# Designing a minibinder for a YdhG-like domain

The target is a YdhG-like domain-containing protein from Microbacteriaceae, and the sequence used here may be just one domain of it.

Target sequence: MPDQTETFSADERKAMKTRAAELKKRENGDAEVRKIIDVMTDEEQAIALRIHEAILEQVPQLQPKLRYGQPAYYLDGTVLCFFMAASKYKTASSIFGFDDATRVRDGDMWPSSYAIQNLSTADEKRLLDLVKRAAG

The binder is a helical minibinder of 77 residues.

Starting design: SFVEKVKEMAKDASPEEREKLEDELFDARGEKIIKKIKEAHEHGHGHGHSQEELARRIVEAMRSLMNKLSSALKSLQ

Backbone model:
Amino acid sequence: MPDQTETFSADERKAMKTRAAELKKRENGDAEVRKIIDVMTDEEQAIALRIHEAILEQVPQLQPKLRYGQPAYYLDGTVLCFFMAASKYKTASSIFGFDDATRVRDGDMWPSSYAIQNLSTADEKRLLDLVKRAAG
Amino acid sequence: SFVEKVKEMAKDASPEEREKLEDELFDARGEKIIKKIKEAHEHGHGHGHSQEELARRIVEAMRSLMNKLSSALKSLQ
């Protein structure tokens, strides 16, 4: 039995084009961020890549994009959080920070950034819980 | 001032041009800031000249630079 083929309305076609453009933009940003991670030190790559992949998988509303030549993650065109590689900034540890730390408020106390030397599975989960809270 | 100079450089720029300019200014100014902080740290004789203090000063300076650039570009609305 042949299936009946339905055409999409003008509004539906516009929504499909918009979604396709957003997916392409995300793929391009993912590729650009991965290129920068590839030139980090081995220790930095291990941390940055795990955070990057976890964000892309668990927080699909965030768009990966380079900011100041480093990994950053945008919500609706505004930077939400970012990674600062230790080797680029000449710091002892890499930093993962929130642009507006009030988004990760938990009562009267909240972090603005983390210094990261190693990223355990538990620490990764804790960090991603904060990113999800910041993203809303 | 730095903020006023950034505004002048960016006032007629497209959003894409402003973004590229922001990245370039951050890298250029940031490198100089980091160099100065490291030189001061190496020549200091007081308490708190640990690698942790150096890292804190660099992060604070770079986040301050980020804030200045963001503020300057937002004022061009």

The site on the target combines strand residues (K65, R67, F82, M84, I95, F98, S113), helical residues (K88, Y89) and loop residues (Y68, K90 to S93, D99, S112). It offers aromatic and other nonpolar surfaces, charged side chains and backbone groups available for hydrogen bonding. The binder meets it with helices 2 and 3.

Every structure and binding outcome here comes from computation, not measurement. Each variant carries one or two swaps in the binder and is compared with the current lead, the best design up to that point.

## Along the two contact helices

Would R63G tighten or loosen the grip on the target?

Prediction: Loosen it. In the starting design, binder R63 on helix 3 rests against target F82 and hydrogen-bonds to the backbone of target F98. With glycine there, the binder cannot be placed reliably. Losing the long, polar side chain is a likely cause, and glycine also tends to destabilize helices.

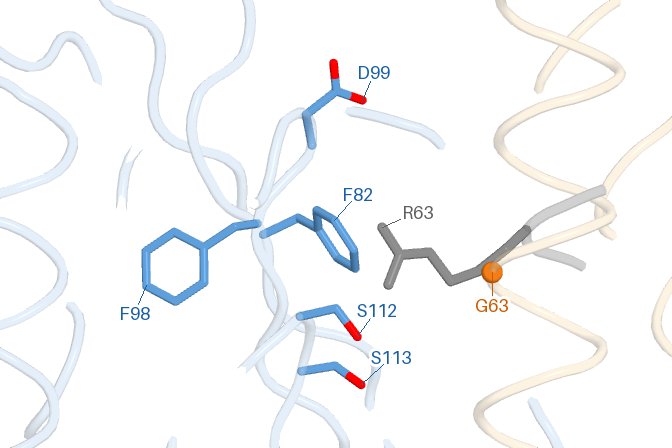
R63G near target F82, F98 and S112, with the old side chain in gray, the new one in orange and target residues in blue. These views use one predicted model apiece and draw its polar contacts as dashes; the text goes by what most predictions agree on, which may be fewer bonds.

Does F26M+D27N give the target a stronger partner than the current lead?

Prediction: No, a weaker one. On helix 2, binder F26 lies against target Y68 and Y89, while binder D27 forms a salt bridge with target K88. The variant has no dependable bound position. It gives up both an aromatic ring and a negative charge, and either loss could be responsible.

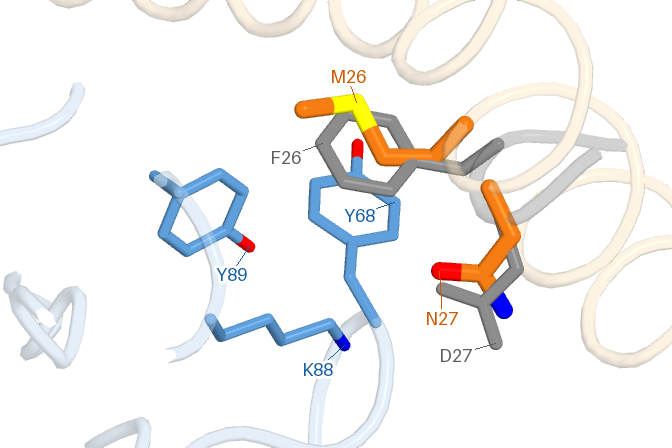
F26M+D27N beside target Y68, K88 and Y89.

Is the A55S variant a stronger binder than the current lead?

Prediction: Yes, much stronger. Binder A55 on helix 3 touches target T91. Serine keeps that contact and adds a hydrogen bond to the backbone of target A92, while binder M66 gains contact with target F82. The hydroxyl probably anchors the helix to this loop at little cost in space. A55S is carried forward in the new lead.

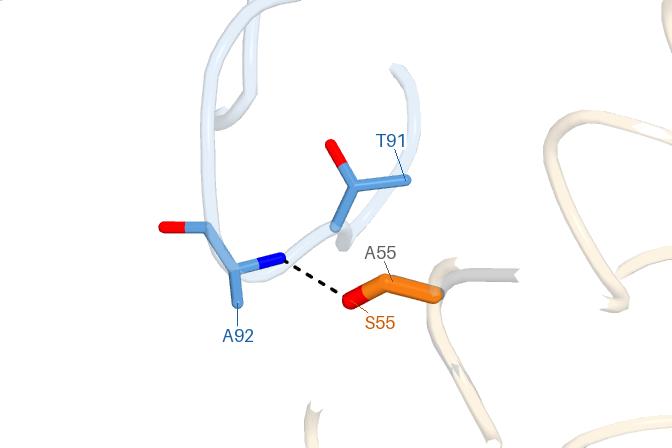
A55S next to target T91 and A92.

## Helix 3 and the target's strands

What would you expect M62H+S70N to do to the strength of binding, if anything?

Prediction: Probably nothing. Binder M62 leans on target Y89, and histidine reaches target M84 as well. Position 70, further along helix 3, makes no lasting contact as either residue. Meanwhile, binder M66 loses target M84, and binder R63 loses a hydrogen bond that it makes in the lead to the backbone of target S112. Gains and losses may cancel, and the lead is unchanged.

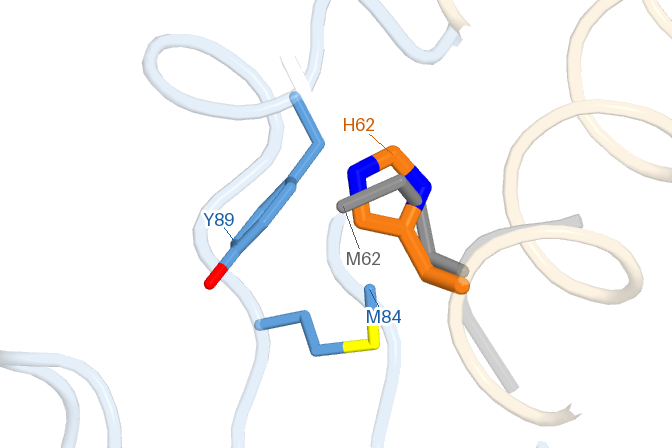
M62H beside target M84 and Y89.

What is the expected binding outcome of D27E+M66R?

Prediction: Probably greatly diminished binding. Glutamate at binder position 27 preserves the salt bridge to target K88. Binder M66 nestles among target Y68, F82 and M84; arginine keeps the aromatic contacts, but loses M84 and brings its positive charge close to target R67. Binder S55 gains contact with target A92, but binder R63 lets go of target F82, F98 and S112. Arginine looks the likelier cause, though this pair cannot separate the swaps.

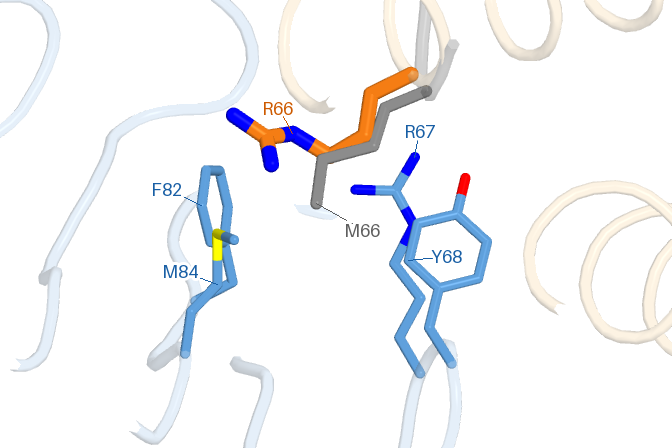
M66R among target R67, Y68, F82 and M84.

Would L69G tighten or loosen the grip on the target?

Prediction: Loosen it. Binder L69 only grazes target Y68, and so does glycine, so the contacts do not explain the result. One possibility is that glycine makes helix 3 less stable near the interface.

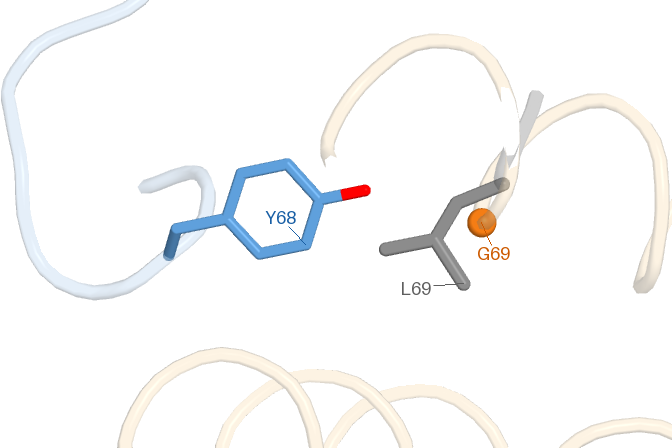
L69G near target Y68.

Does D23N+M66L give the target a stronger partner than the current lead?

Prediction: No, a much weaker one. Binder D23 on helix 2 touches target Y68 and hydrogen-bonds to its backbone, while binder M66 meets Y68, F82 and M84 of the target. No trustworthy placement emerges for the variant. Asparagine removes a charge, and branched leucine may fit less well than flexible methionine, but their effects cannot be told apart.

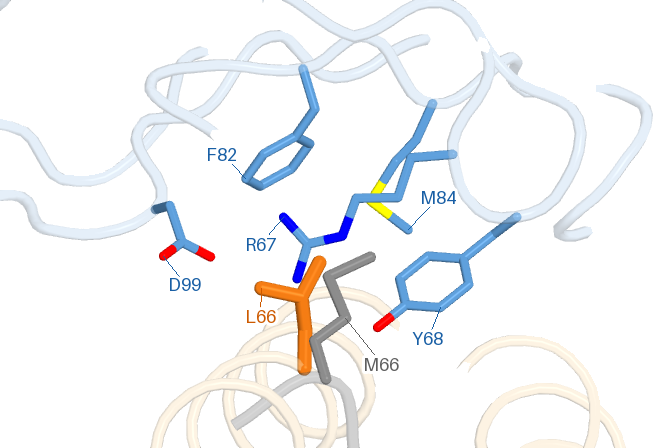
M66L with target R67, Y68, F82, M84 and D99.

## Around the target's tyrosines

Is the G30M+S70N variant a stronger binder than the current lead?

Prediction: Yes, stronger. Binder G30 on helix 2 has no stable contact, whereas methionine reaches target Y89. Binder N70 just brushes target D99, where serine made no steady contact. Binder F26 also gains target M84 and binder S55 gains target A92, although binder R63 slips off target F82.

Methionine plausibly covers more of the tyrosine ring and suits a helix better than glycine does. Neither swap is tested alone, so the credit belongs to the pair. Both join A55S in the current lead.

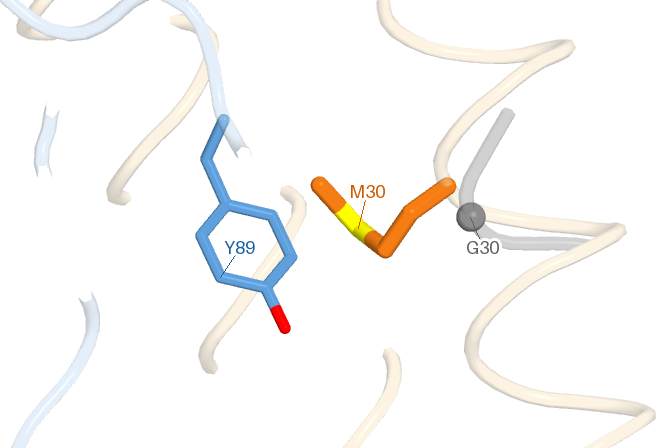
G30M beside target Y89.

What would you expect K38Q+M66R to do to the strength of binding, if anything?

Prediction: Probably weaken it. Binder K38 on helix 2 has no regular partner, and glutamine only skims target K90. Arginine at binder position 66 again loses target M84 and sits near target R67, but now forms a salt bridge with target D99. Binder E22 and N70 gain polar contacts with target R67, and binder L69 settles against target Y68, while binder R63 loses its bond to target S112. The new contacts apparently do not repay the losses, and the lead stays.

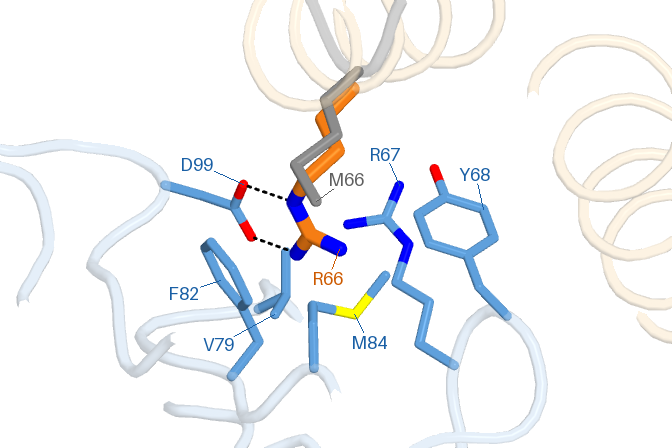
M66R with target R67, Y68, F82, M84 and D99.

What is the expected binding outcome of F26E+R63A?

Prediction: Probably greatly diminished binding. In the current lead, binder F26 contacts target Y68, M84 and Y89, and binder R63 hydrogen-bonds to the backbone of target F98 and S112. The variant's bound position is uncertain. Glutamate puts a charge where a ring met nonpolar surfaces, and alanine's side chain cannot hydrogen-bond. Both could hurt, and R63G has already suggested that shortening position 63 is costly.

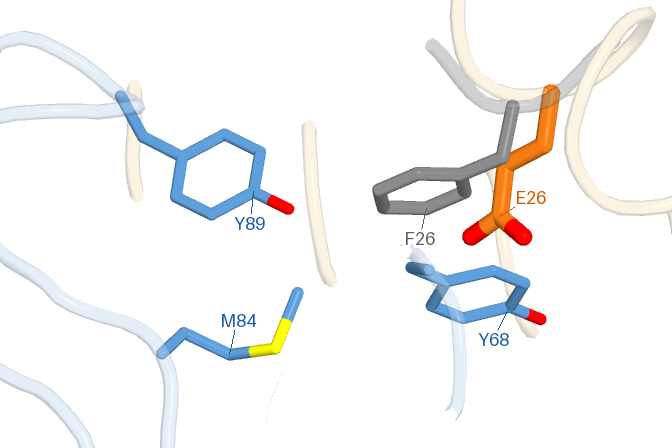
F26E near target Y68, M84 and Y89, with the variant laid onto the earlier design's pose.

## Helix 1 and the central contacts

Would V3E+K5R tighten or loosen the grip on the target?

Prediction: Neither, likely. Both binder positions lie on helix 1 and make no sustained contact with the target before or after the swaps. That probably explains why even an added negative charge makes little difference. The lead is kept.

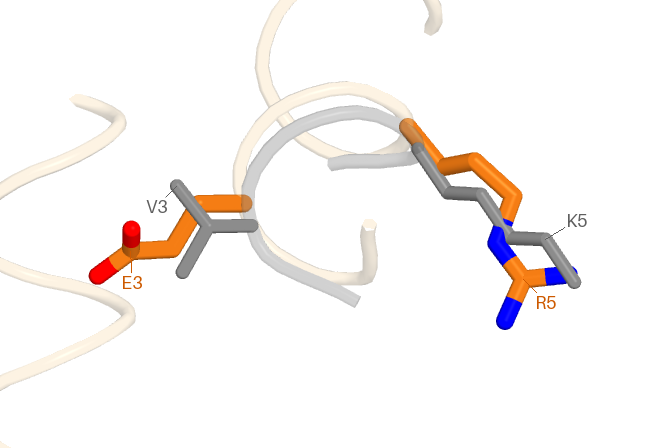
V3E+K5R, with no target residue close enough to be drawn.

Does F26V+V59M give the target a stronger partner than the current lead?

Prediction: No, a much weaker one. Binder F26 spans target Y68, M84 and Y89, and binder V59 on helix 3 fits against target T91 and I95. The variant cannot be positioned with confidence. Valine may be too short to replace the ring, and methionine too long for the space at position 59. Every variant that replaces F26 fares worse, but each carries a second swap, so the case for phenylalanine is suggestive.

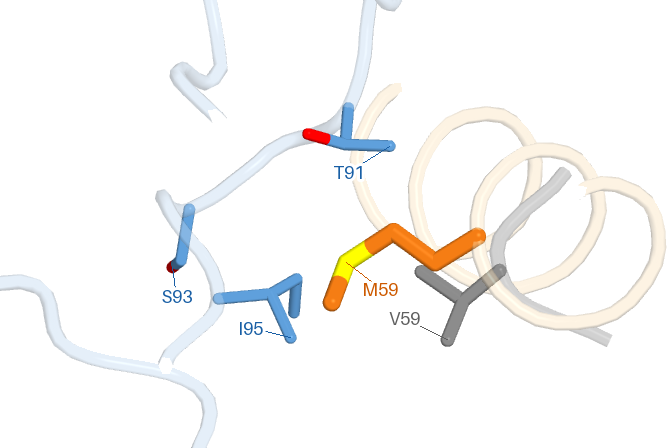
V59M near target T91, S93 and I95, with the variant laid onto the earlier design's pose.

Is the M66R variant a stronger binder than the current lead?

Prediction: No, weaker. On its own, arginine at binder position 66 keeps target Y68 and F82, forms a salt bridge with target D99 and loses target M84. Binder E22 leaves target Y68 to pair with target R67, binder M62 shifts from target Y89 to F82, and binder I58 picks up target Y89.

All the M66R variants lose the contact between position 66 and target M84, whether or not the salt bridge forms. This suggests that methionine's nonpolar fit is worth more here than a charge pair.

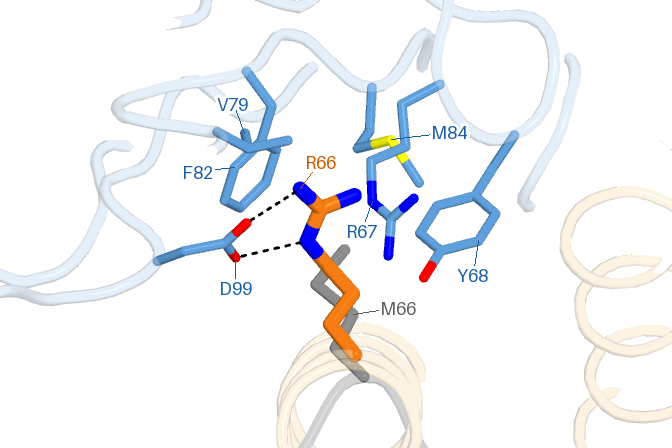
M66R surrounded by target R67, Y68, F82, M84 and D99.

## Helix 3 at the T91 loop

What would you expect S55K to do to the strength of binding, if anything?

Prediction: Probably weaken it greatly. Binder S55 touches target T91 and A92 and hydrogen-bonds to the A92 backbone, while lysine retains only T91. Binder F26 loses target M84, and binder I34 and I58 lose target K90. New contacts from binder D27 to target Y89 and from binder R63 to target F82 do not appear to compensate. Alanine and lysine both lack serine's backbone bond, which suggests that this position suits a short hydrogen-bonding side chain.

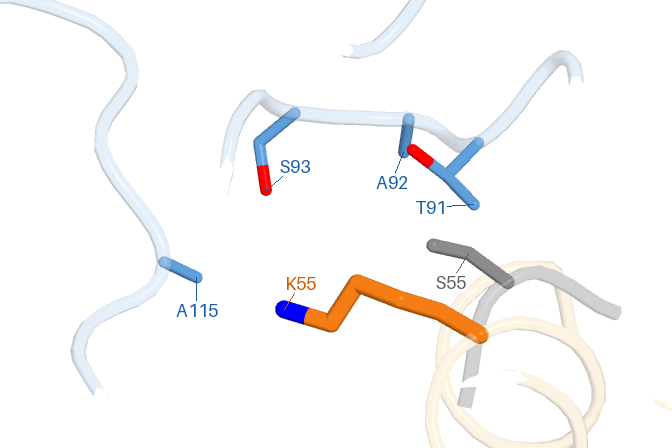
S55K beside target T91, A92 and S93.

What is the expected binding outcome of I58F?

Prediction: Probably diminished binding. Binder I58 rests on target K90 and T91, whereas phenylalanine meets target Y89, T91 and I95. Binder D27, K38 and Q51 gain contacts with target Y89, K90 and A92, respectively. However, binder I34 loses target K90, and binder S55 loses both target T91 and its hydrogen bond to target A92. The larger ring may push the helix away from its serine anchor.

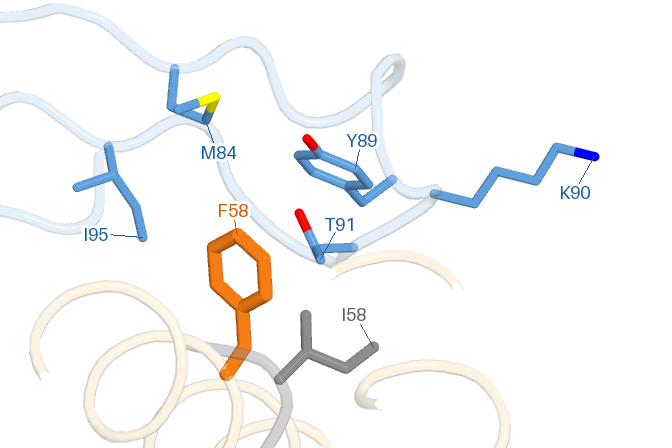
I58F among target Y89, K90, T91 and I95.

Would R57K tighten or loosen the grip on the target?

Prediction: Neither, likely. Binder position 57 adjoins I58 on helix 3, yet neither arginine nor lysine holds a contact with the target. The swap also preserves the positive charge, so little change is understandable. The lead stays as it is.

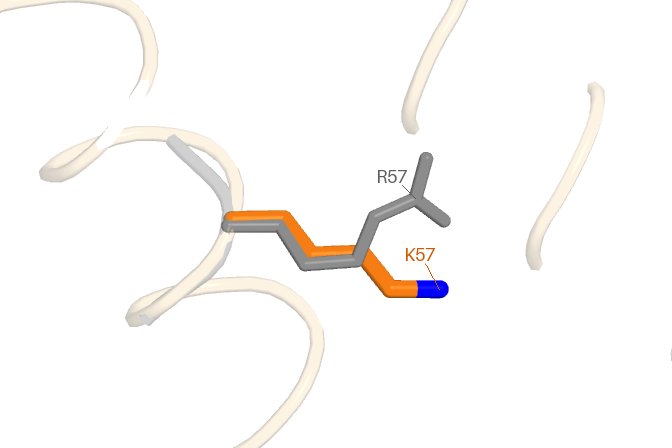
R57K, with no target residue near enough to be drawn.

Does E19W+I58A give the target a stronger partner than the current lead?

Prediction: No, a much weaker one. Binder E19 on helix 2 forms a salt bridge with target K65, and tryptophan merely lies against that lysine. Alanine at binder position 58 trades isoleucine's contacts with target K90 and T91 for glancing ones with target Y89 and T91. Binder R63 also loses its bonds to target F98 and S112. The missing charge pair and the reduced packing could each contribute.

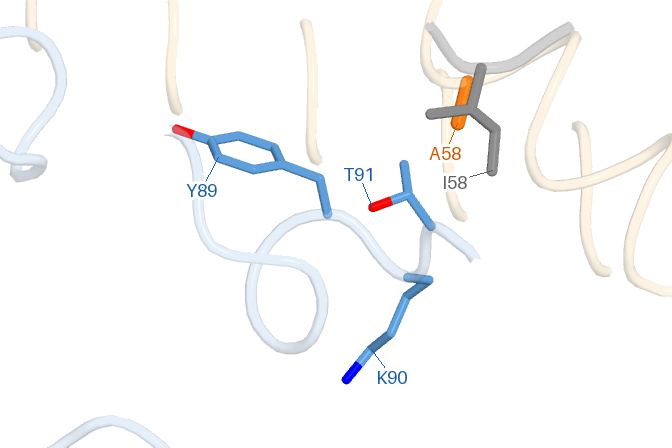
I58A near target Y89, K90 and T91.

## What this target wants from a binder

The best design overall carries G30M+A55S+S70N. It is predicted to bind much more strongly than the starting design, and its interface is modelled with confidence.

Final design: SFVEKVKEMAKDASPEEREKLEDELFDARMEKIIKKIKEAHEHGHGHGHSQEELSRRIVEAMRSLMNKLNSALKSLQ

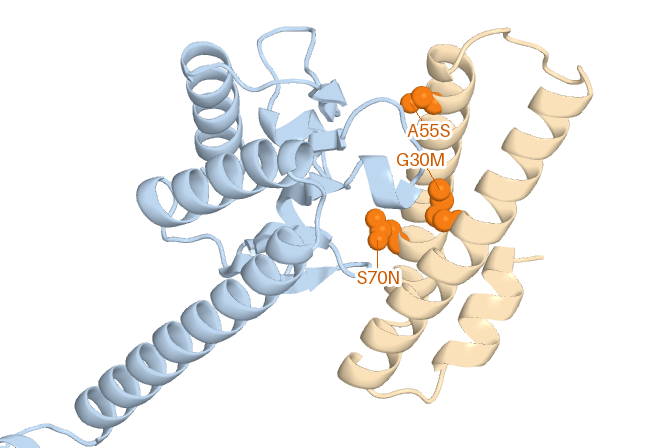
The whole final complex, with the target in pale blue, the binder in pale orange and the side chains that differ from the start as orange spheres.

The predictions favor a nonpolar center, with binder F26, M30, I34, M62 and M66 covering target Y68, F82, M84 and Y89. Methionine at position 66 outperforms arginine in a direct comparison. The support for an aromatic ring at position 26, and for M30 with N70, comes from paired swaps.

At the target's T91 loop, they favor a close fit: serine at binder position 55 to bond with the backbone of target A92, and medium-sized nonpolar side chains such as I58 and V59 beside it.

Around the center, they favor keeping binder R63, whose long side chain reaches the backbone of target F98 and S112. The best design also retains acidic residues on helix 2, though none is tested alone. Binder E19 and D27 pair with target K65 and K88, and binder E22 and D23 hydrogen-bond to target Y68.

The predictions argue against glycine at binder positions 63 and 69, lysine at 55, a bulky ring at 58 and arginine at 66. The swaps tried at positions 3, 5 and 57 make little difference. New contacts tend not to improve predicted binding when they displace the serine anchor or the nonpolar packing at the center.